# Side-chain changes at the interface of a nanobody and the toxin RelE

A glutamate on a β-strand of the *Embleya* toxin RelE was the most distinctive residue of the binding site: a run of CDR2 residues in the starting nanobody (VHH) formed backbone hydrogen bonds with it. Every structure and every effect on binding described here was predicted by computation, not measured.

Target sequence: MSYLVVYDAPAARQKAGLPQPAVAALNDLESALERDPWSVGGRMHSGLKTMREVAFGAFGFITFVIEDNRVRVSVMNVVWTG

Starting nanobody: QVQLQESGGGLVQAGGSLRLSCAASGITSSNYLVAWYRQTPGKQRERIAIIFLFGYTPYVDSVKGRFTISRDDAKNTMYLQMNSLIPEDTAVYYCNLFLLRGGPIDEFWGRGTQVTVSS

The two are predicted to dock like this:
């Protein structure tokens, strides 16, 4: 099953500002999310198991929500701390 | 304006402990990330611990099991508990905060606090 990874407007702007190493690492994470967003690890939001955060690369993390009924992952924040 | 102030650094013997604090002023929400970095002369600044939005707290291997990052949102203060210190931990320690505002991400740094571990 292949999930569609989409970015909401704030996350898309955050993604657009990433340096090249962050872009490469995020692309790797996107591929993993497309294959199985439930298996990428990270931390679940305490109030909603479909809402998660996960690290990417040496300095990055995203927050996202898994929408199984739409076979979709919606990314809400993209942060690079490097 | 957000400002970060580290405290708690100093001289300690190997095997000892220190607790660093980072007080944030000028913050009106808890929607932020907090991290500790350290730097020795001639080396790049290294992120040693971070708290993500949902509480995930990865550490670099060299401090894992010895250092604990935490935060107190009521006080807007972040902490680094450093145990079993070794001379290689000697560095300037910096707190770092990323404020999330639904688009732009604002980054802030403290001035740093010196930790010196004697053998």
């Amino acid at each position: 099953m292949s999930y569609l990874v989409v970015y909401d407007a704030p996350a898309a702007r955050q993604k657009a500002g990433l340096p090249q190493p962050a872009v490469a690492a995020l692309n790797d994470l996107e591929s993993a999310l497309e294959r199985d967003p439930w298996s990428v690890g990270g931390r679940m939001h305490s109030g909603l198991k479909t809402m998660r955060e996960v690290a990417f690369g040496a300095f990055g993390f995203i927050t996202f929500v898994i929408e199984d009924n739409r076979v979709r992952v919606s990314v809400m924040n993209v942060v690079w701390t490097g | 304006q957000v400002q970060l102030q580290e405290s708690g650094g100093g001289l300690v013997q190997a095997g000892g402990s220190l607790r660093l604090s980072c007080a944030a002023s000028g913050i009106t929400s808890s929607n932020y990330l907090v991290a500790w970095y350290r730097q020795t002369p001639g080396k790049q600044r290294e992120r040693i611990a971070i708290i993500f939005l949902f509480g995930y707290t990865p550490y670099v291997d060299s401090v894992k099991g010895r250092f604990t990052i935490s935060r107190d949102d009521a006080k807007n203060t972040m902490y680094l508990q450093m145990n079993s210190l070794i001379p290689e931990d000697t560095a300037v320690y910096y707190c770092n905060l990323f404020l999330l505002r639904g688009g732009p991400i604002d980054e802030f740094w403290g001035r740093g606090t010196q930790v010196t571990v004697s053998s």

Residues are numbered sequentially along each chain, not by an antibody scheme, and belong to the nanobody unless assigned to the target. Each trial was made on, and compared with, the best design so far, called the template.

## CDR3 and CDR2 against the target strands

In trial 1, L100→E was predicted to impair binding. L100, in CDR3, had rested against target V79, and the variant could not be placed reliably on the target. A carboxylate is costly to remove from water and was probably a poor partner for the valine. Leucine was retained.

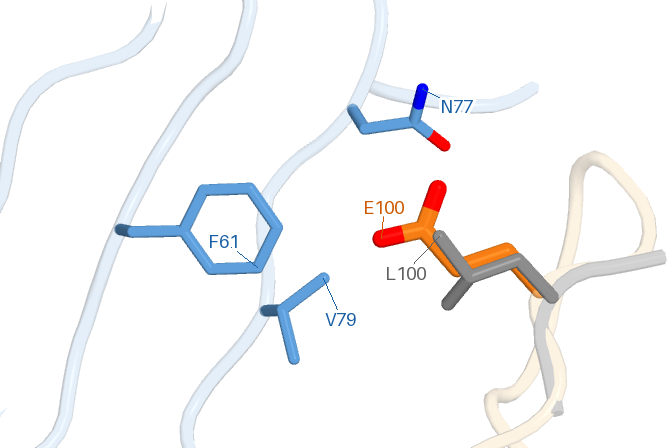
L100→E laid onto the template's pose near target F61, N77 and V79, with the old side chain gray, the new one orange and target residues blue. Dashes in these pictures mark polar contacts in a single prediction; the text goes by what most predictions agree on, which may be fewer bonds.

Trial 2, P58→L in CDR2, was predicted to stabilize the complex greatly and gave the new template. Proline had made no consistent contact, and leucine only grazed target A55. Elsewhere, Y56 gained packing against target G42 and L100 against target N77, while framework Y37 lost its hydrogen bond to the backbone of target T81. Leucine's own contact hardly explained so large an effect; removing a rigid proline may have let CDR2 settle more favorably.

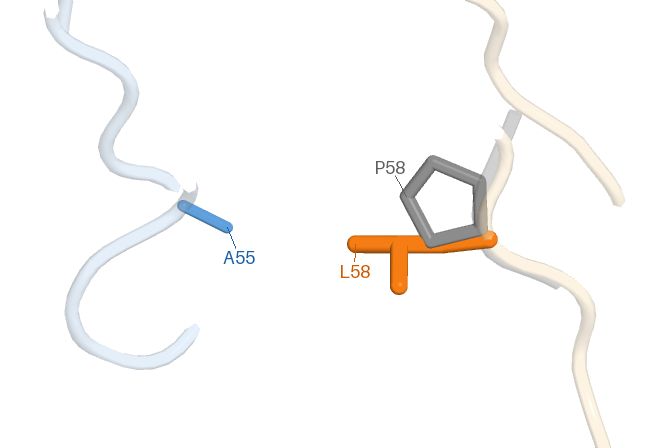
P58→L beside target A55.

For Y56→D, in trial 3, the predicted effect was strongly negative. The CDR2 tyrosine had lain against target G42, R43 and E53. Aspartate kept the backbone hydrogen bond to target E53, but lost target G42 and brought its negative charge close to the glutamate's. Repulsion probably outweighed any attraction to the nearby arginine, and new packing between framework R47 and target F59 did not compensate.

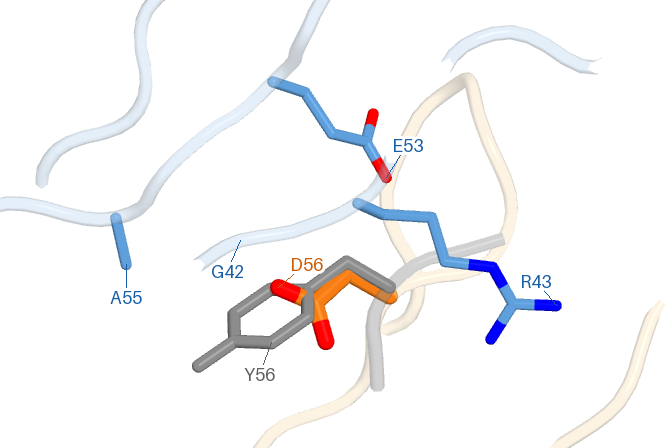
Y56→D with target G42, R43, E53 and A55.

Trial 4 made Y56→L, which was predicted to improve binding and was carried forward. Leucine preserved the backbone hydrogen bond and the contacts with target G42 and E53, while exchanging target R43 for target V54. A smaller aliphatic side chain may have fitted more closely against this stretch of strand than the ring had.

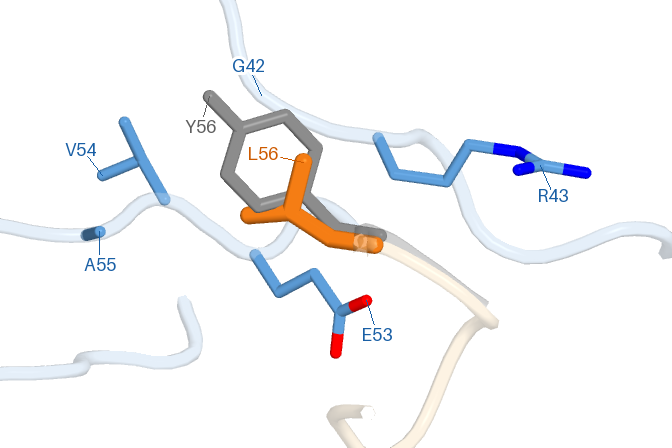
Y56→L with target G42, R43, E53 and V54.

## Aromatic contacts of CDR3 and CDR2

The change in trial 5, F98→L, was predicted to destabilize the complex. Either side chain at this CDR3 position met target T81, but in the leucine variant I105 no longer reached target Q14. The larger ring, which stayed in the template, may have helped to support the loop.

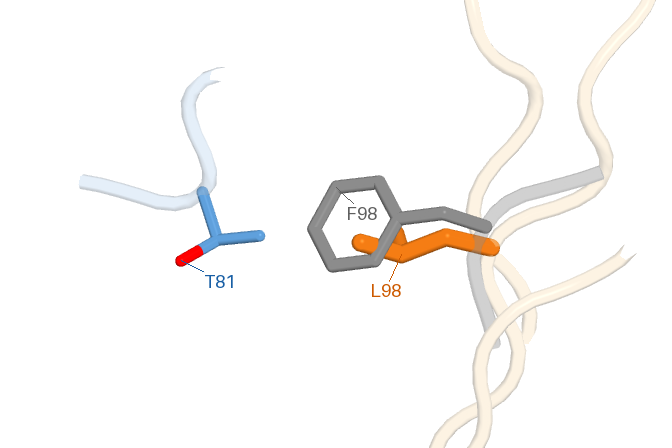
F98→L beside target T81.

In trial 6, F54→M was predicted to impair binding severely. F54, in CDR2, had been seated among target R43, M44, H45, M51, R52, E53 and T63. Methionine lost only target R43 and kept the backbone hydrogen bond to target E53, so the contacts alone did not account for the size of the effect. A flat, rigid ring plausibly filled this site better than a flexible chain.

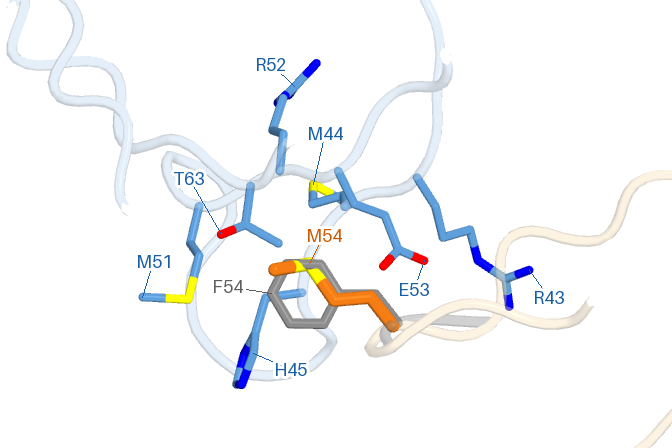
F54→M among target R43, M44, H45, M51, R52, E53 and T63.

Trial 7 combined L53→I/F54→I/F98→Y, with a strongly negative predicted effect. In the template, L53 had touched target F61, both L53 and F54 had made backbone hydrogen bonds to target E53, and F98 had met target T81. No dependable arrangement emerged for the variant. Adjacent β-branched residues may have strained CDR2, and the ring at position 54 was gone, but no single change could be blamed.

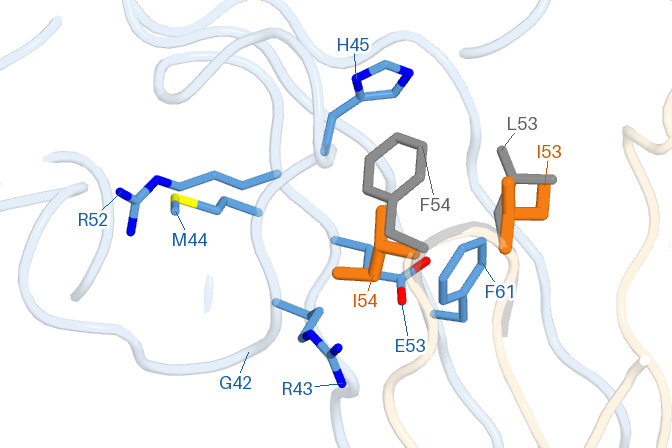
L53→I/F54→I laid onto the template's pose near target R43, H45, E53 and F61.

## The target helix and the hydrophobic strand surface

G103→S, in trial 8, was predicted to impair binding. The CDR3 glycine had only brushed P10, R13 and Q14 of the target helix, and serine made similarly faint contact with the latter two. This small difference left the result unexplained, although the loop may have lost some flexibility without gaining useful packing.

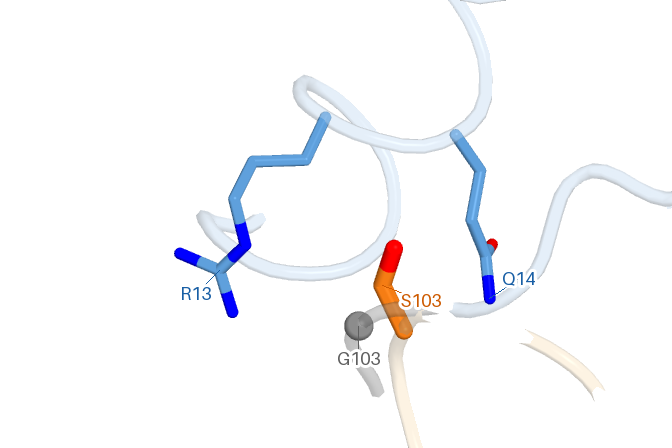
G103→S near target R13 and Q14.

Trial 9 introduced L33→I in CDR1, and the predicted effect was essentially neutral. Leucine had spanned target F61 and V79, whereas isoleucine reached only the phenylalanine. The valine contact therefore seemed dispensable at this position. The template kept L33.

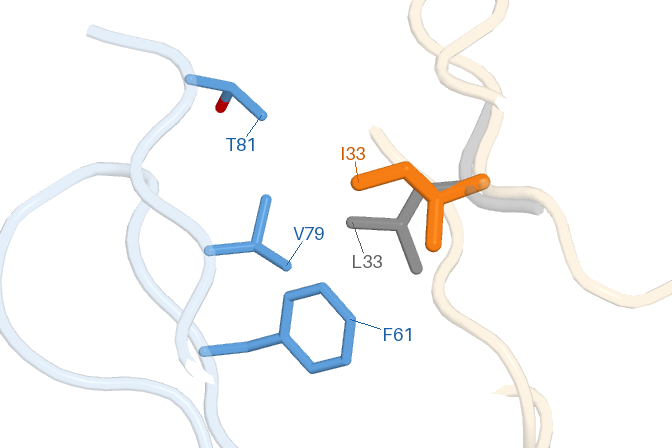
L33→I with target F61, V79 and T81.

In trial 10, F52→M/L56→V/G103→N was predicted to destabilize the complex greatly. M52, in CDR2, kept the contact with target F61 and added target E53, while N103 hydrogen-bonded to target R13. V56 gave up target G42 and V54 for target R43 and F61. I50 and L58 also came against target F61, but L33 lost it, and F54 lost target T63. Rearranged packing around CDR2 may have cost more than the new hydrogen bond supplied, though the changes were not separated.

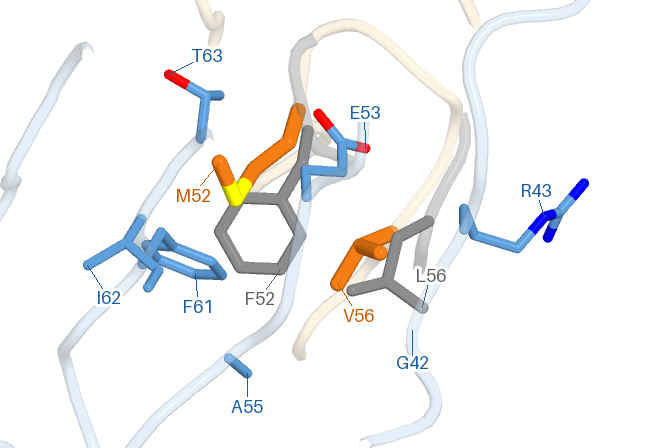
F52→M/L56→V with target G42, R43, E53, F61 and T63.

## CDR2 beside the target loop

Trial 11, L56→W, had a strongly negative predicted effect. Tryptophan retained the leucine's contacts with target G42, E53 and V54 and extended to target R43 and A55. Touching more of the target was thus no guarantee of a better fit. The bulky indole was perhaps hard to accommodate between the target's loop and strand.

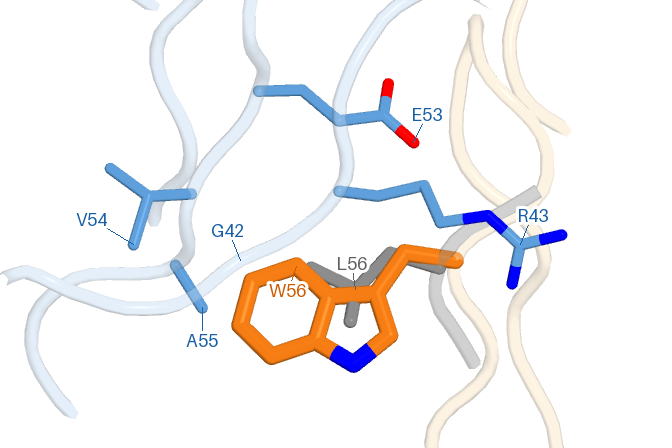
L56→W with target G42, R43, E53, V54 and A55.

The changes of trial 12, L56→Y/L58→F/E107→D, were predicted to impair binding severely. Y56 again lay against target R43 in place of target V54, and F58 lost the leucine's light touch on target A55. Position 107, in CDR3, had no consistent contact before or after. The return to tyrosine probably contributed, since it reversed trial 4, but the share of the other changes was unknown.

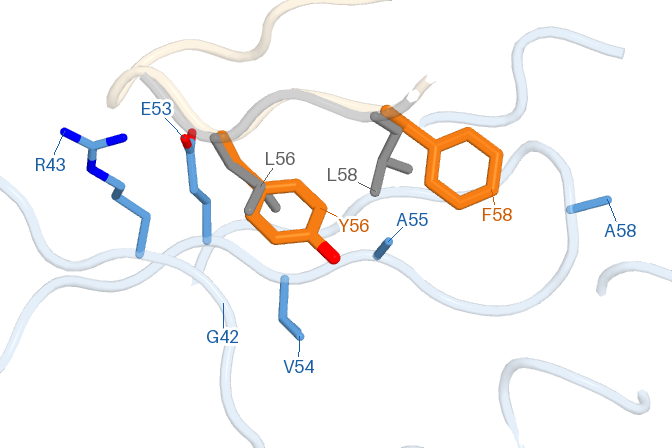
L56→Y/L58→F with target G42, R43, E53, V54 and A55.

## CDR3 on the helix and packing around target F61

Trial 13 made F52→M/G103→Y/P104→S, which was predicted to improve binding, and all three changes entered the template. Where glycine had skimmed the helix, Y103 lay against target A9, P10 and R13, a surface whose aliphatic groups and arginine could suit an aromatic ring. G102 gained a backbone hydrogen bond to target Q14, while position 104 remained without a consistent contact.

In CDR2, M52 met target E53 as well as target F61, and I50 and L58 closed in on that phenylalanine. Framework R47 lost its hydrogen bond to the backbone of target A58. The same CDR2 gains had appeared in trial 10, so they did not ensure a positive effect, and no change could be credited alone.

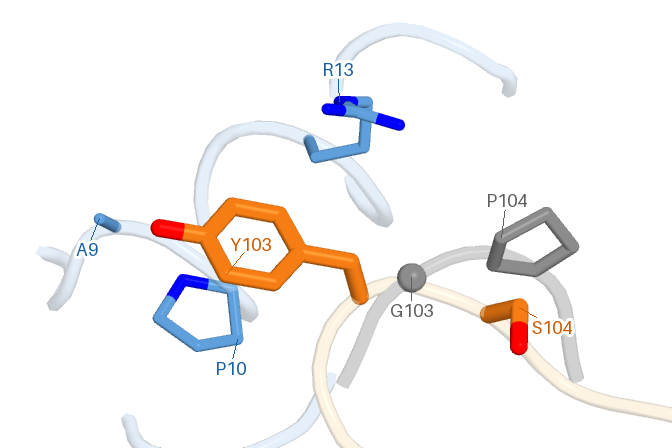
G103→Y/P104→S near target A9, P10 and R13.

For L33→M/I50→L/Y103→D, in trial 14, the predicted effect was negative. M33 still spanned target F61 and V79, and L50 still met target F61. D103 formed a salt bridge with target R13 but no longer reached target A9. The charge pair may have been worth less than the ring's packing, although the altered shapes at positions 33 and 50 could also have mattered.

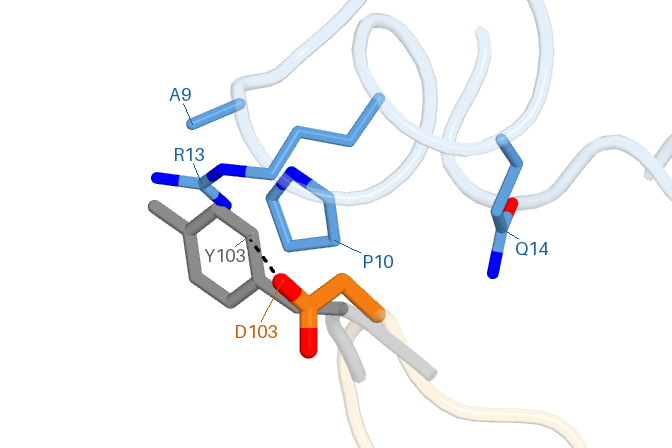
Y103→D with target A9, P10, R13 and Q14.

## CDR2 around target E53

In trial 15, L53→M/L56→H/L100→Y was predicted to destabilize the complex greatly. L53 and L56 had made backbone hydrogen bonds to target E53, and L100 had rested on target N77 and V79. The variant's position on the target was too uncertain to assign contacts. With leucines replaced in both CDR2 and CDR3, the cause could not be located.

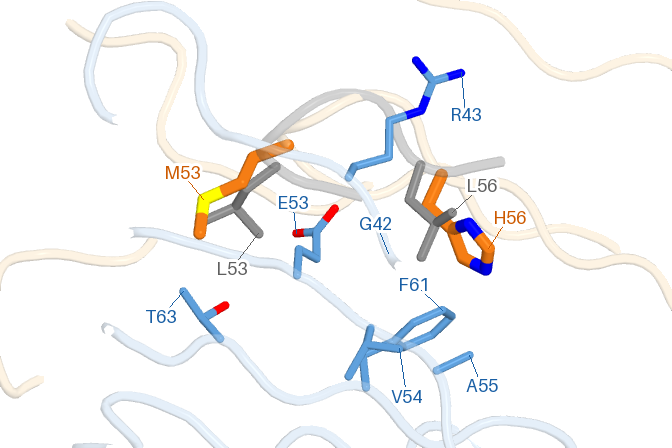
L53→M/L56→H with target G42, R43, E53, V54 and F61.

Trial 16, L56→E, was predicted to impair binding severely. Glutamate kept the backbone hydrogen bond and the contacts with target G42 and E53, but lost target R43 and V54, both of which leucine touched in this template. Together with trial 3, this suggested that an acidic side chain was poorly suited to a position beside the target's glutamate.

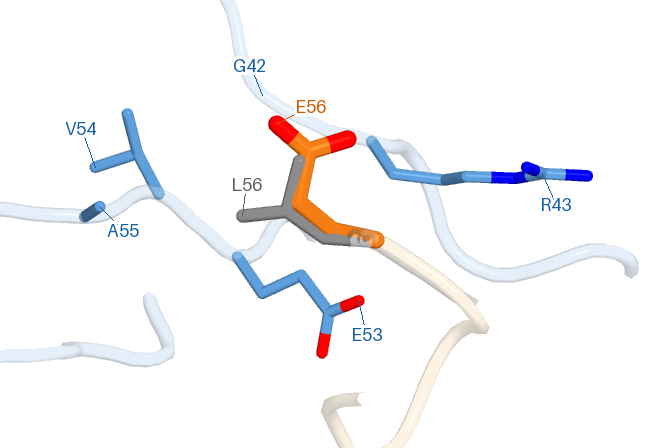
L56→E with target G42, R43, E53 and V54.

Trial 17 combined L53→N/F54→Y/L56→Y, and the predicted effect was strongly negative. The nanobody shifted on the target. N53 added a hydrogen bond to target E53, Y54 left the phenylalanine's site to lie along target G41, G42, E53 and V54, and Y56 touched only target A55. S30 and N31 made new contacts around target H45, but positions 55 and 56 lost their backbone hydrogen bonds to target E53. The added polar contacts apparently did not make up for the displacement of CDR2.

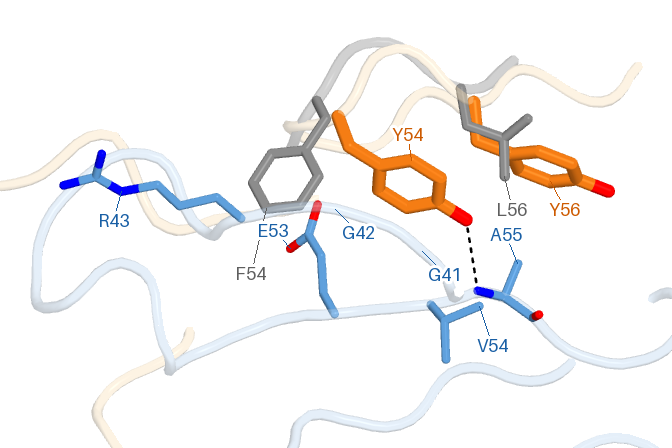
F54→Y/L56→Y near target G41, G42, E53, V54 and A55, with the template laid onto the new pose.

In trial 18, L53→Y was predicted to destabilize the complex greatly. The leucine's only consistent contact had been a backbone hydrogen bond to target E53, yet the variant could not be positioned with confidence. A large ring may have crowded the interface or disturbed the shape of CDR2. The template was unchanged.

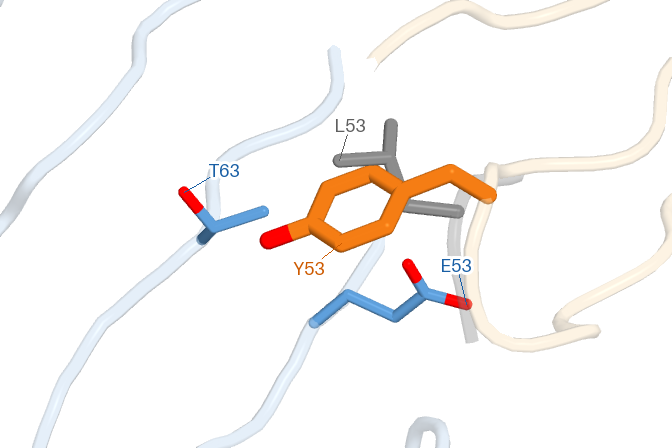
L53→Y laid onto the template's pose near target E53 and T63.

## The whole interface

The best design was the template from trial 13, carrying F52→M/Y56→L/P58→L/G103→Y/P104→S. Together, these changes were predicted to improve binding greatly over the starting nanobody, and the interface was modelled with confidence.

Final nanobody: QVQLQESGGGLVQAGGSLRLSCAASGITSSNYLVAWYRQTPGKQRERIAIIMLFGLTLYVDSVKGRFTISRDDAKNTMYLQMNSLIPEDTAVYYCNLFLLRGYSIDEFWGRGTQVTVSS

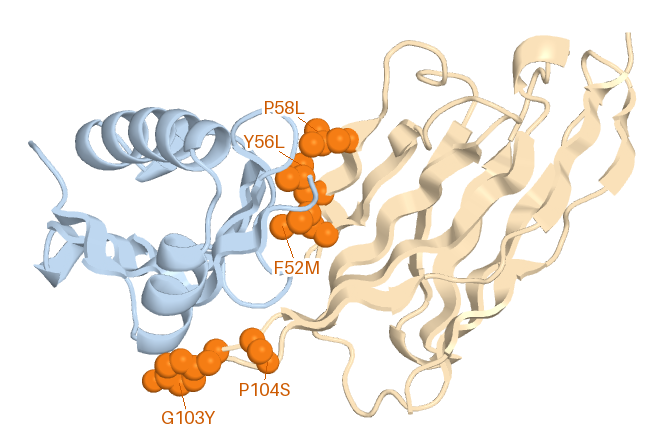
The final complex, with the target pale blue, the nanobody pale orange and the side chains that differ from the start as orange spheres.

The predictions favored a binder whose residues 53 to 56 formed backbone hydrogen bonds with target E53. In that segment they favored leucine at 53, phenylalanine at 54 among target M44, H45, M51 and T63, and a medium-sized aliphatic side chain, leucine, at 56. Nonpolar residues at 33, 50, 52 and 58 surrounded target F61, with leucine much preferred to proline at 58 and isoleucine tolerated at 33. In CDR3, they favored phenylalanine at 98 against target T81, leucine at 100 against target N77 and V79 and, as part of a combined change, tyrosine at 103 on the helix.

The predictions disfavored acidic residues at 56 and 100, large rings at 53 and 56, and loss of the rings at 54 and 98. Added hydrogen bonds or a salt bridge brought no net predicted gain in variants that also disturbed this pattern of packing.